# Mutations in a minibinder designed against TsaE

The starting design is a 75-residue helical minibinder directed at tRNA threonylcarbamoyladenosine biosynthesis protein TsaE from an Acetobacteraceae bacterium. All structures here are models, and every verdict on binding is a prediction from a computed interface score, not a measurement.

Target sequence: MDTHLNSPILSSEIQFRSQKELEDFAALLAQDAVLGTCFALHGEMGVGKSTFARAFIRAYCQDSEMEVPSPSFALVQNYGTNAELFHYDLWRLEDGSSLEELDWDAAEEGIMLVEWPEHAGEYLPSNAVHLFLSLNEGLSEEAPRLLRWDGEKNFMRKLSSLKETILKQPLSHSS

Starting binder sequence: MSRRLSASELASLRYMLDFLEAVSRYADQFTEEERERLERYRETFRRGLRGEASYREIKEAYMEFYELVRRIRRR

In silico complex, binder last:
């Protein structure tokens, strides 16, 4: 008989009820971003990795209207007052040894958002916070997104708290 | 030939297999060729988890898998 939860259970996932919830989650996560943090964004093409990254970057830079173009050809774009936020899309990266040419060392001292982190291989920071976006219900591009996370215990607690904050919000009435 | 994968690479392979299984529930919407390709990707990912696939094999398989799913979703 389950009357209610009696132990702290750290959540490792959230199912977003809308794109706005995904964007709000990303924006809140940006408030906890500090130098030396790497967020590894996993998931299929079109699942919402770039939408997540854009919301994160806009919140971090405190500019909800800024342009955040996809770095699919350049592989990296910088943001922030001191260019300390690095947005990578590694889909086209041939191997991790090329990361040196993309300011990877500087990025490791900054804040990293890395799409297709699998292509960084062994060069991905060992302290990366892994974010796995998926469309686990059906083949429609409109299916709900599921985000799972894994990483340092500190971020596991923060992400679990952000989930509670997001799920307490009423669903958006603008759409 | 076995090779060691990082913890991150293993986590990604487990995610890929979970995602492939979720997609496979809708196999009645695939062509026979598409189903055969999915089976080949599944085997490559499983070999990867056993350390029996090269990094290049795994990378090529999941890039093809994601592109196949993208095409299926768009039709």
């Amino acid at each position: 008989m389950d009357t209610h939860l009696n132990s702290p259970i750290l959540s490792s996932e959230i199912q977003f009820r809308s794109q706005k919830e995904l964007e709000d989650f990303a924006a809140l996560l940006a408030q906890d971003a500090v130098l030396g943090t790497c967020f590894a964004l996993h998931g299929e093409m079109g699942v919402g990795k770039s939408t997540f990254a854009r919301a994160f970057i806009r919140a971090y830079c405190q500019d909800s209207e800024m342009e955040v173009p996809s770095p699919s050809f350049a592989l990296v774009q910088n943001y922030g007052t001191n260019a300390e936020l690095f947005h990578y899309d590694l889909w086209r990266l041939e191997d991790g040894s090329s990361l040196e040419e993309l300011d990877w060392d500087a990025a490791e001292e900054g804040i990293m958002l890395v799409e297709w982190p699998e292509h960084a291989g062994e060069y991905l920071p060992s302290n990366a916070v892994h974010l796995f976006l998926s469309l686990n219900e059906g083949l429609s591009e409109e299916a709900p997104r599921l985000l799972r996370w894994d990483g340092e215990k500190n971020f596991m607690r923060k992400l679990s708290s952000l989930k509670e904050t997001i799920l307490k919000q009423p669903l958006s009435h603008s759409s | 030939m076995s090779r060691r994968l990082s913890a991150s690479e293993l986590a990604s392979l487990r995610y890929m297999l979970d995602f492939l299984e979720a997609v496979s529930r809708y196999a009645d919407q695939f062509t026979e060729e598409e189903r055969e390709r999915l089976e080949r990707y599944r085997e490559t990912f499983r070999r990867g988890l056993r350390g029996e696939a090269s990094y290049r094999e795994i990378k090529e398989a999941y890039m093809e898998f994601y592109e196949l799913v993208r095409r299926i979703r768009r039709r």

The binder meets the target through helices 1 and 3. On helix 1, S12 and M16 lie against target E118, Y15 against target G43 and F132, and F19 against target E44. Further along, Y26 and Q29 reach the target loop around L139.

On helix 3, Y55, K59 and Y62 gather around a helical turn of the target containing E118 and H119. Binder M63 and Y66 meet target W91 and W116, respectively, and binder R73 forms a salt bridge with target E44. Each variant is made from, and compared with, the current lead, which at first is this starting design.

## 1. Variant Y66W

Y66W, in helix 3, is inferior to the starting design by the score. The tyrosine fits against target G43, E44 and W116, whereas the tryptophan variant cannot be placed on the target reliably. A glycine lets a ring come very close to the target backbone, and the larger indole may not fit that space. Y66 is retained.

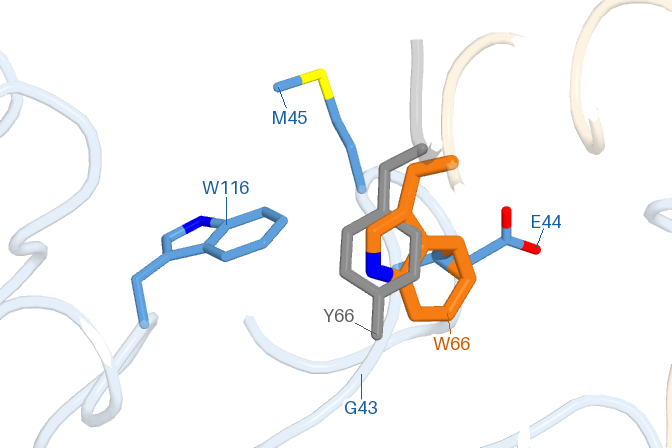
Y66W beside target G43, E44, M45 and W116, with the old side chain in gray, the new one in orange and target residues in blue. Only one of the repeated predictions is pictured each time, with dashes for its possible hydrogen bonds; the text goes by what most predictions agree on, which may be fewer bonds.

## 2. Variant S12M

The helix 1 mutation S12M greatly improves predicted binding. Serine touches only target E118, while methionine also reaches target H42, P117 and L124. Its long, flexible, nonpolar side chain probably fills a hollow between the target's strand, helical turn and loop that serine leaves largely empty.

Other contacts shift as well. Binder Y66 gains a hydrogen bond to the backbone of target M45 and a contact with target W91. Binder Y15 and Y66 lose touch with target G43, and binder K59 gives up its hydrogen bond to the backbone of target L93. This variant becomes the current lead.

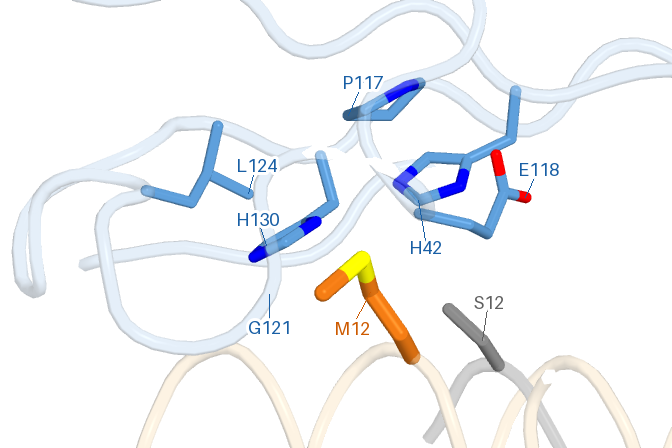
S12M among target H42, P117, E118, G121, L124 and H130.

## 3. Variant E67F

E67F, in helix 3, is expected to reduce affinity sharply. The glutamate only grazes target W91, and with phenylalanine the binding arrangement becomes uncertain. An aromatic ring might seem a natural partner for tryptophan, but this peripheral position may be better served by a charged, solvated group. The sparse original contact does not explain so large a loss. The lead keeps E67.

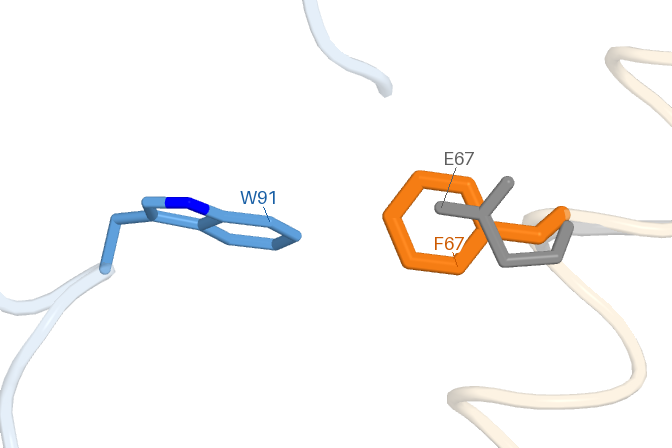
E67F near target W91, with the variant superimposed on the earlier design's pose.

## 4. Variant R14W

With R14W in helix 1, predicted binding is greatly reduced. The arginine has no persistent partner on the target, yet the tryptophan variant yields no trustworthy model of the complex. The contacts leave this unexplained, although trading an exposed charge for a bulky ring could affect the binder's own helix or its approach to the target. The mutation is discarded.

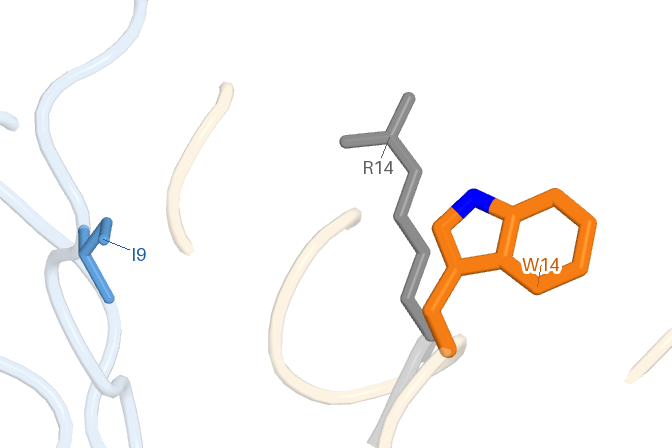
R14W shown with target I9.

## 5. Variant S8R

S8R, near the start of helix 1, is far inferior to the current lead by the score. The serine rests against target L124 and hydrogen-bonds to the backbone of target P125. With arginine, the binder's position is no longer well defined. A short polar side chain can bond to a loop backbone at close range, and arginine is probably too long to do so without crowding the loop. The lead is unchanged.

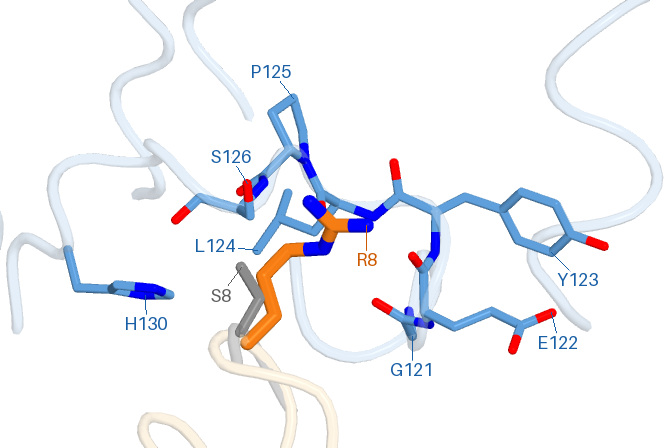
S8R beside target residues G121 to S126 and H130, with the variant overlaid on the earlier design's pose.

## 6. Variant E67I

Predicted binding falls steeply with E67I in helix 3. Once again the glutamate's marginal contact with target W91 gives way to a complex that cannot be modelled with confidence. Isoleucine and phenylalanine differ in size and shape, so their shared outcome suggests that the problem is losing the carboxylate or adding nonpolar surface here. E67 stays.

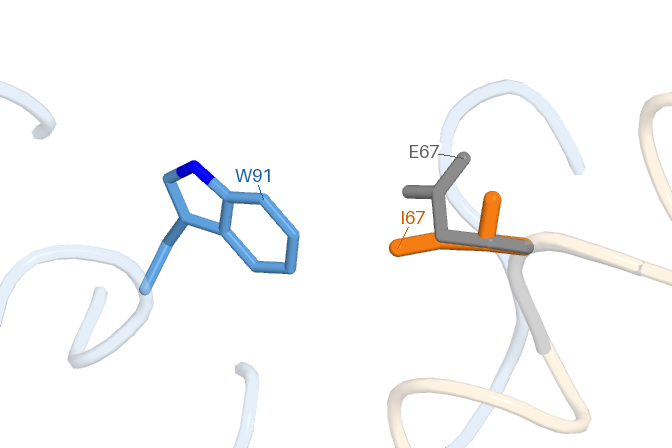
E67I near target W91, with the variant placed in the earlier design's pose.

## 7. Variant A22K, R73L

Together, A22K in helix 1 and R73L in helix 3 are expected to reduce affinity greatly. A22 makes no lasting contact with the target. R73 forms a salt bridge with target E44, lies against target L135, L139 and E141, and hydrogen-bonds to the backbone of L139. The double variant has no dependable placement on the target.

Leucine can supply neither the charge nor the hydrogen bond, which makes R73L a plausible cause. However, the added lysine could also interfere, and the pair does not separate the two effects. Neither mutation is kept.

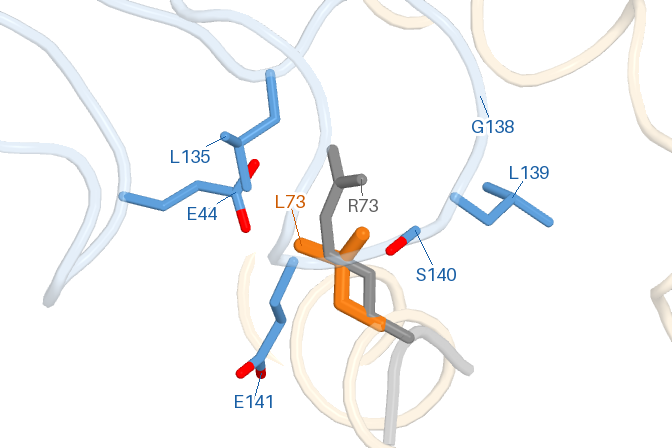
R73L with target E44, L135 and G138 to E141, the variant being superimposed on the earlier design's pose.

## 8. Variant M63E

The helix 3 mutation M63E is much inferior by the score. Methionine lies against the ring of target W91, and the glutamate variant does not settle into a credible complex. A carboxylate is costly to strip of water beside an aromatic surface, and it may also be repelled by the acidic residues of this target face. The lead retains M63.

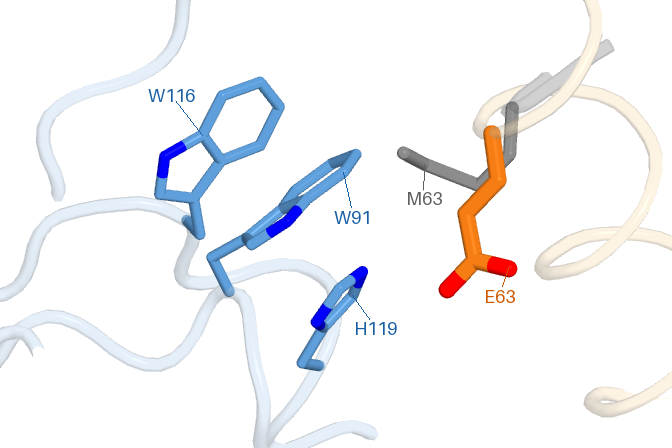
M63E beside target W91, W116 and H119.

## 9. Variant A11I

A11I, in helix 1, improves predicted binding. Alanine reaches only target H130, whereas isoleucine spans target H130, F132 and D150, all in strands. The branched nonpolar side chain probably covers more of this sheet surface, including the phenylalanine ring, right beside the site occupied by binder M12. The new lead carries both S12M and A11I.

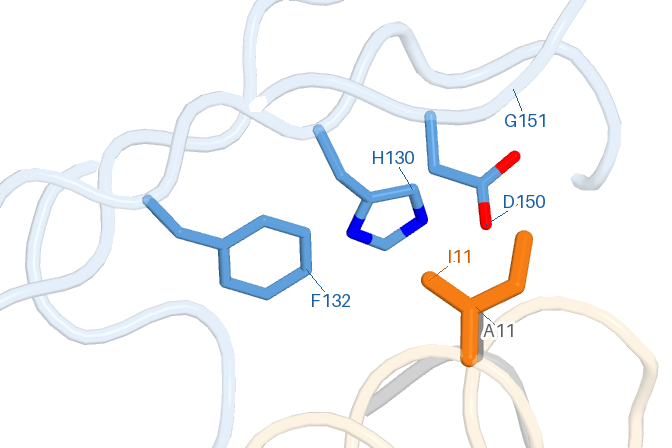
A11I against target H130, F132, D150 and G151.

## 10. Variant Q29R

Q29R, toward the end of helix 1, leaves predicted binding essentially unchanged. Glutamine brushes target L139, and arginine makes fuller contact with it but gains no salt bridge. A little more contact with a loop at the edge of the interface appears to count for little. Q29 is retained.

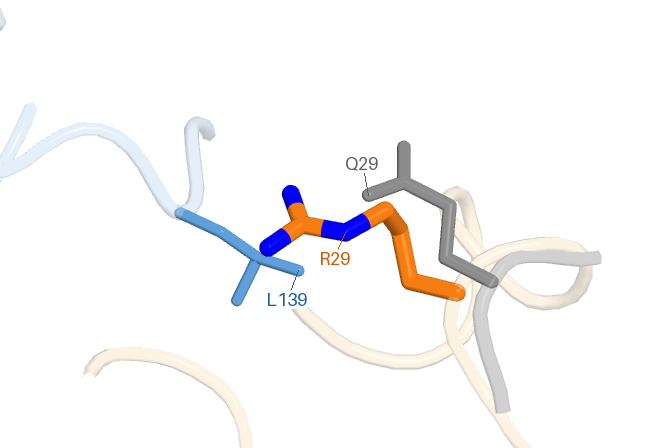
Q29R next to target L139.

## 11. Variant E9V

E9V, early in helix 1, is expected to reduce affinity. Glutamate lies along target G121 and E122 and hydrogen-bonds to the backbone of E122. Valine only skims these residues, and binder K59 also loses its hydrogen bond to target H119.

Removing an acid near an acidic target residue might look helpful, but the modelled hydrogen bond is to the backbone. Valine probably lacks both the reach and the polar group that this loop calls for. The lead keeps E9.

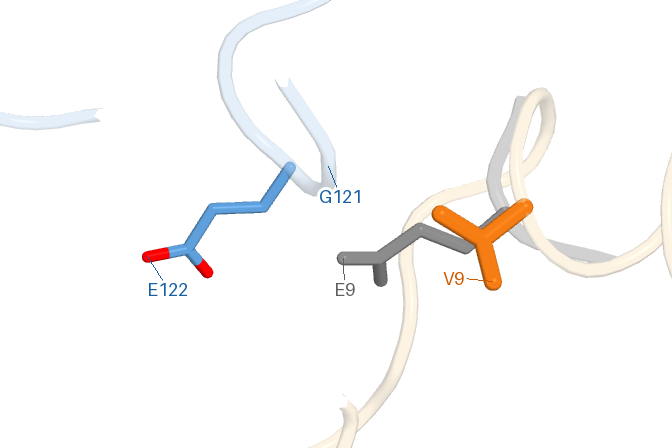
E9V beside target G121 and E122.

## 12. Variant S8N, Y55W

The combination of S8N in helix 1 and Y55W in helix 3 is superior to the current lead by the score. In that lead, S8 touches target L124 and hydrogen-bonds to target H130 and the backbone of target P125. Asparagine preserves these interactions, adds a hydrogen bond to the L124 backbone and fits more closely against H130. Unlike arginine, its compact amide seems able to offer extra bonding within the space available.

At position 55, tryptophan keeps the tyrosine's hydrogen bond to the backbone of target E118 and its contact with target G121, and its broader ring also rests against E118. Elsewhere, binder Y15 gains contact with target R148, and binder K59 and M63 with target E118. Binder M16 and F19 lose contact with target E118 and E44, respectively, and binder Y66 loses its hydrogen bond to the backbone of target M45.

Either mutation, or both, could account for the gain. Both are carried into the new lead.

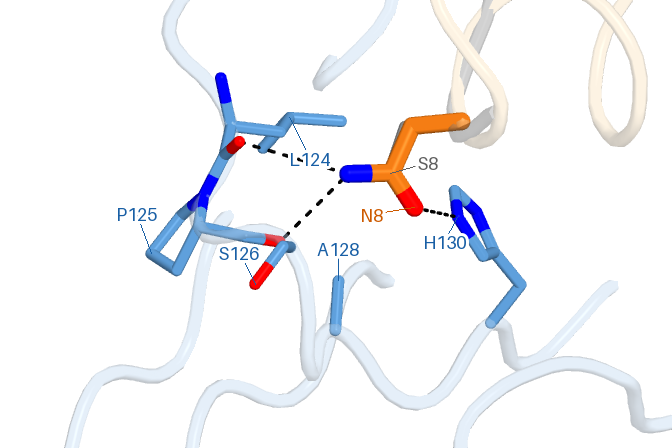
S8N with target L124, P125, S126, A128 and H130.

## 13. Variant Q29S

Predicted binding is about the same with Q29S in helix 1. Glutamine lies against target L139 in this lead, and the shorter serine hardly reaches it. Since neither a longer nor a shorter polar side chain makes an appreciable difference, this contact probably contributes little. The lead keeps Q29.

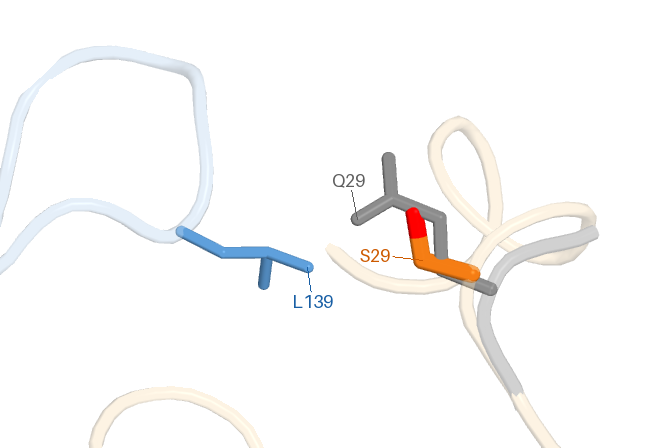
Q29S next to target L139.

## 14. Variant A22S

A22S, in helix 1, is on a par with the current lead by the score. Neither alanine nor serine engages the target consistently, and a distant contact between binder S6 and target E122 disappears without evident cost. The position tolerates a small polar group, though this does not establish whether it tolerates the much longer lysine. A22 remains.

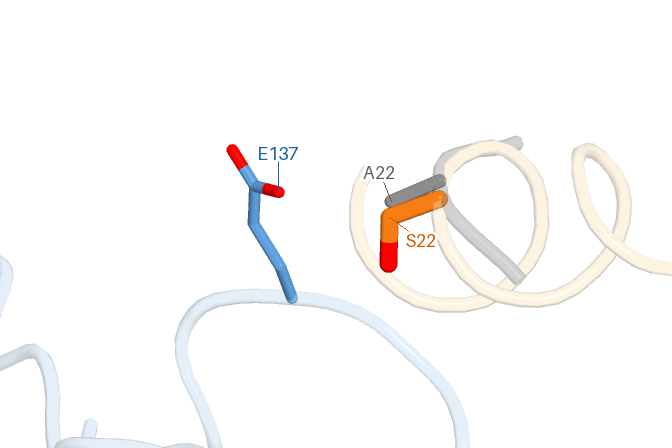
A22S shown with target E137.

## 15. Variant K59R

K59R, in helix 3, is expected to have little effect on affinity. Both side chains lie against target E118 and H119, but arginine lacks the lysine's hydrogen bond to H119. The long, positively charged side chain they share may matter more than that particular bond. K59 is retained.

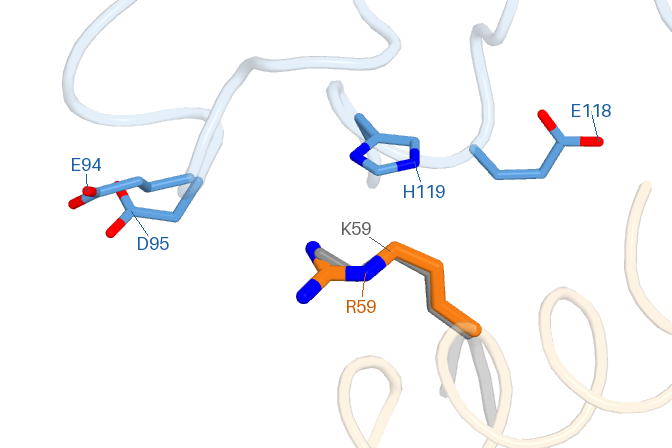
K59R among target E94, D95, E118 and H119.

## The final design

The best design overall is the one from variant 12, which carries S8N, A11I, S12M and Y55W. It is far superior to the starting design by the score, and its interface is modelled with confidence.

Final binder sequence: MSRRLSANELIMLRYMLDFLEAVSRYADQFTEEERERLERYRETFRRGLRGEASWREIKEAYMEFYELVRRIRRR

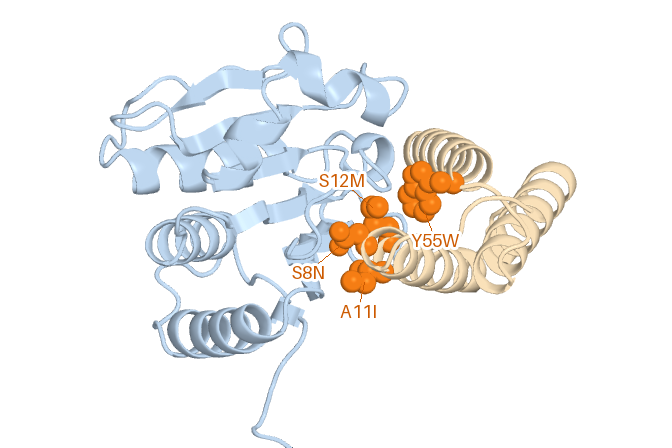
The final complex, with the target in pale blue, the binder in pale orange and the side chains that differ from the start as orange spheres.

## What the predictions favor on this target

The clearest predicted gains come from larger nonpolar side chains on helix 1. Methionine at binder position 12 fills the site around target H42, E118 and L124, and isoleucine at 11 covers target H130 and F132. Next to them, the backbone of the target loop from G121 to P125 favors hydrogen-bonding partners: a compact polar residue at binder position 8 and glutamate at 9. Asparagine at 8 is supported only in combination with tryptophan at 55.

On helix 3, the models favor an aromatic hydrogen-bond donor at 55 and a long basic residue at 59, both against target E118. They prefer methionine to glutamate at 63 and tyrosine to tryptophan at 66, near the target's tryptophans. In the final model, binder R3, D18, R25 and R73 form salt bridges with target E122, R148, E137 and E44, respectively, although none is tested alone.

The predictions argue against arginine at 8, valine at 9, nonpolar replacements for the peripheral R14 and E67, and the A22K and R73L pair. Polar exchanges at 29, serine at 22 and arginine at 59 are tolerated but offer no predicted gain.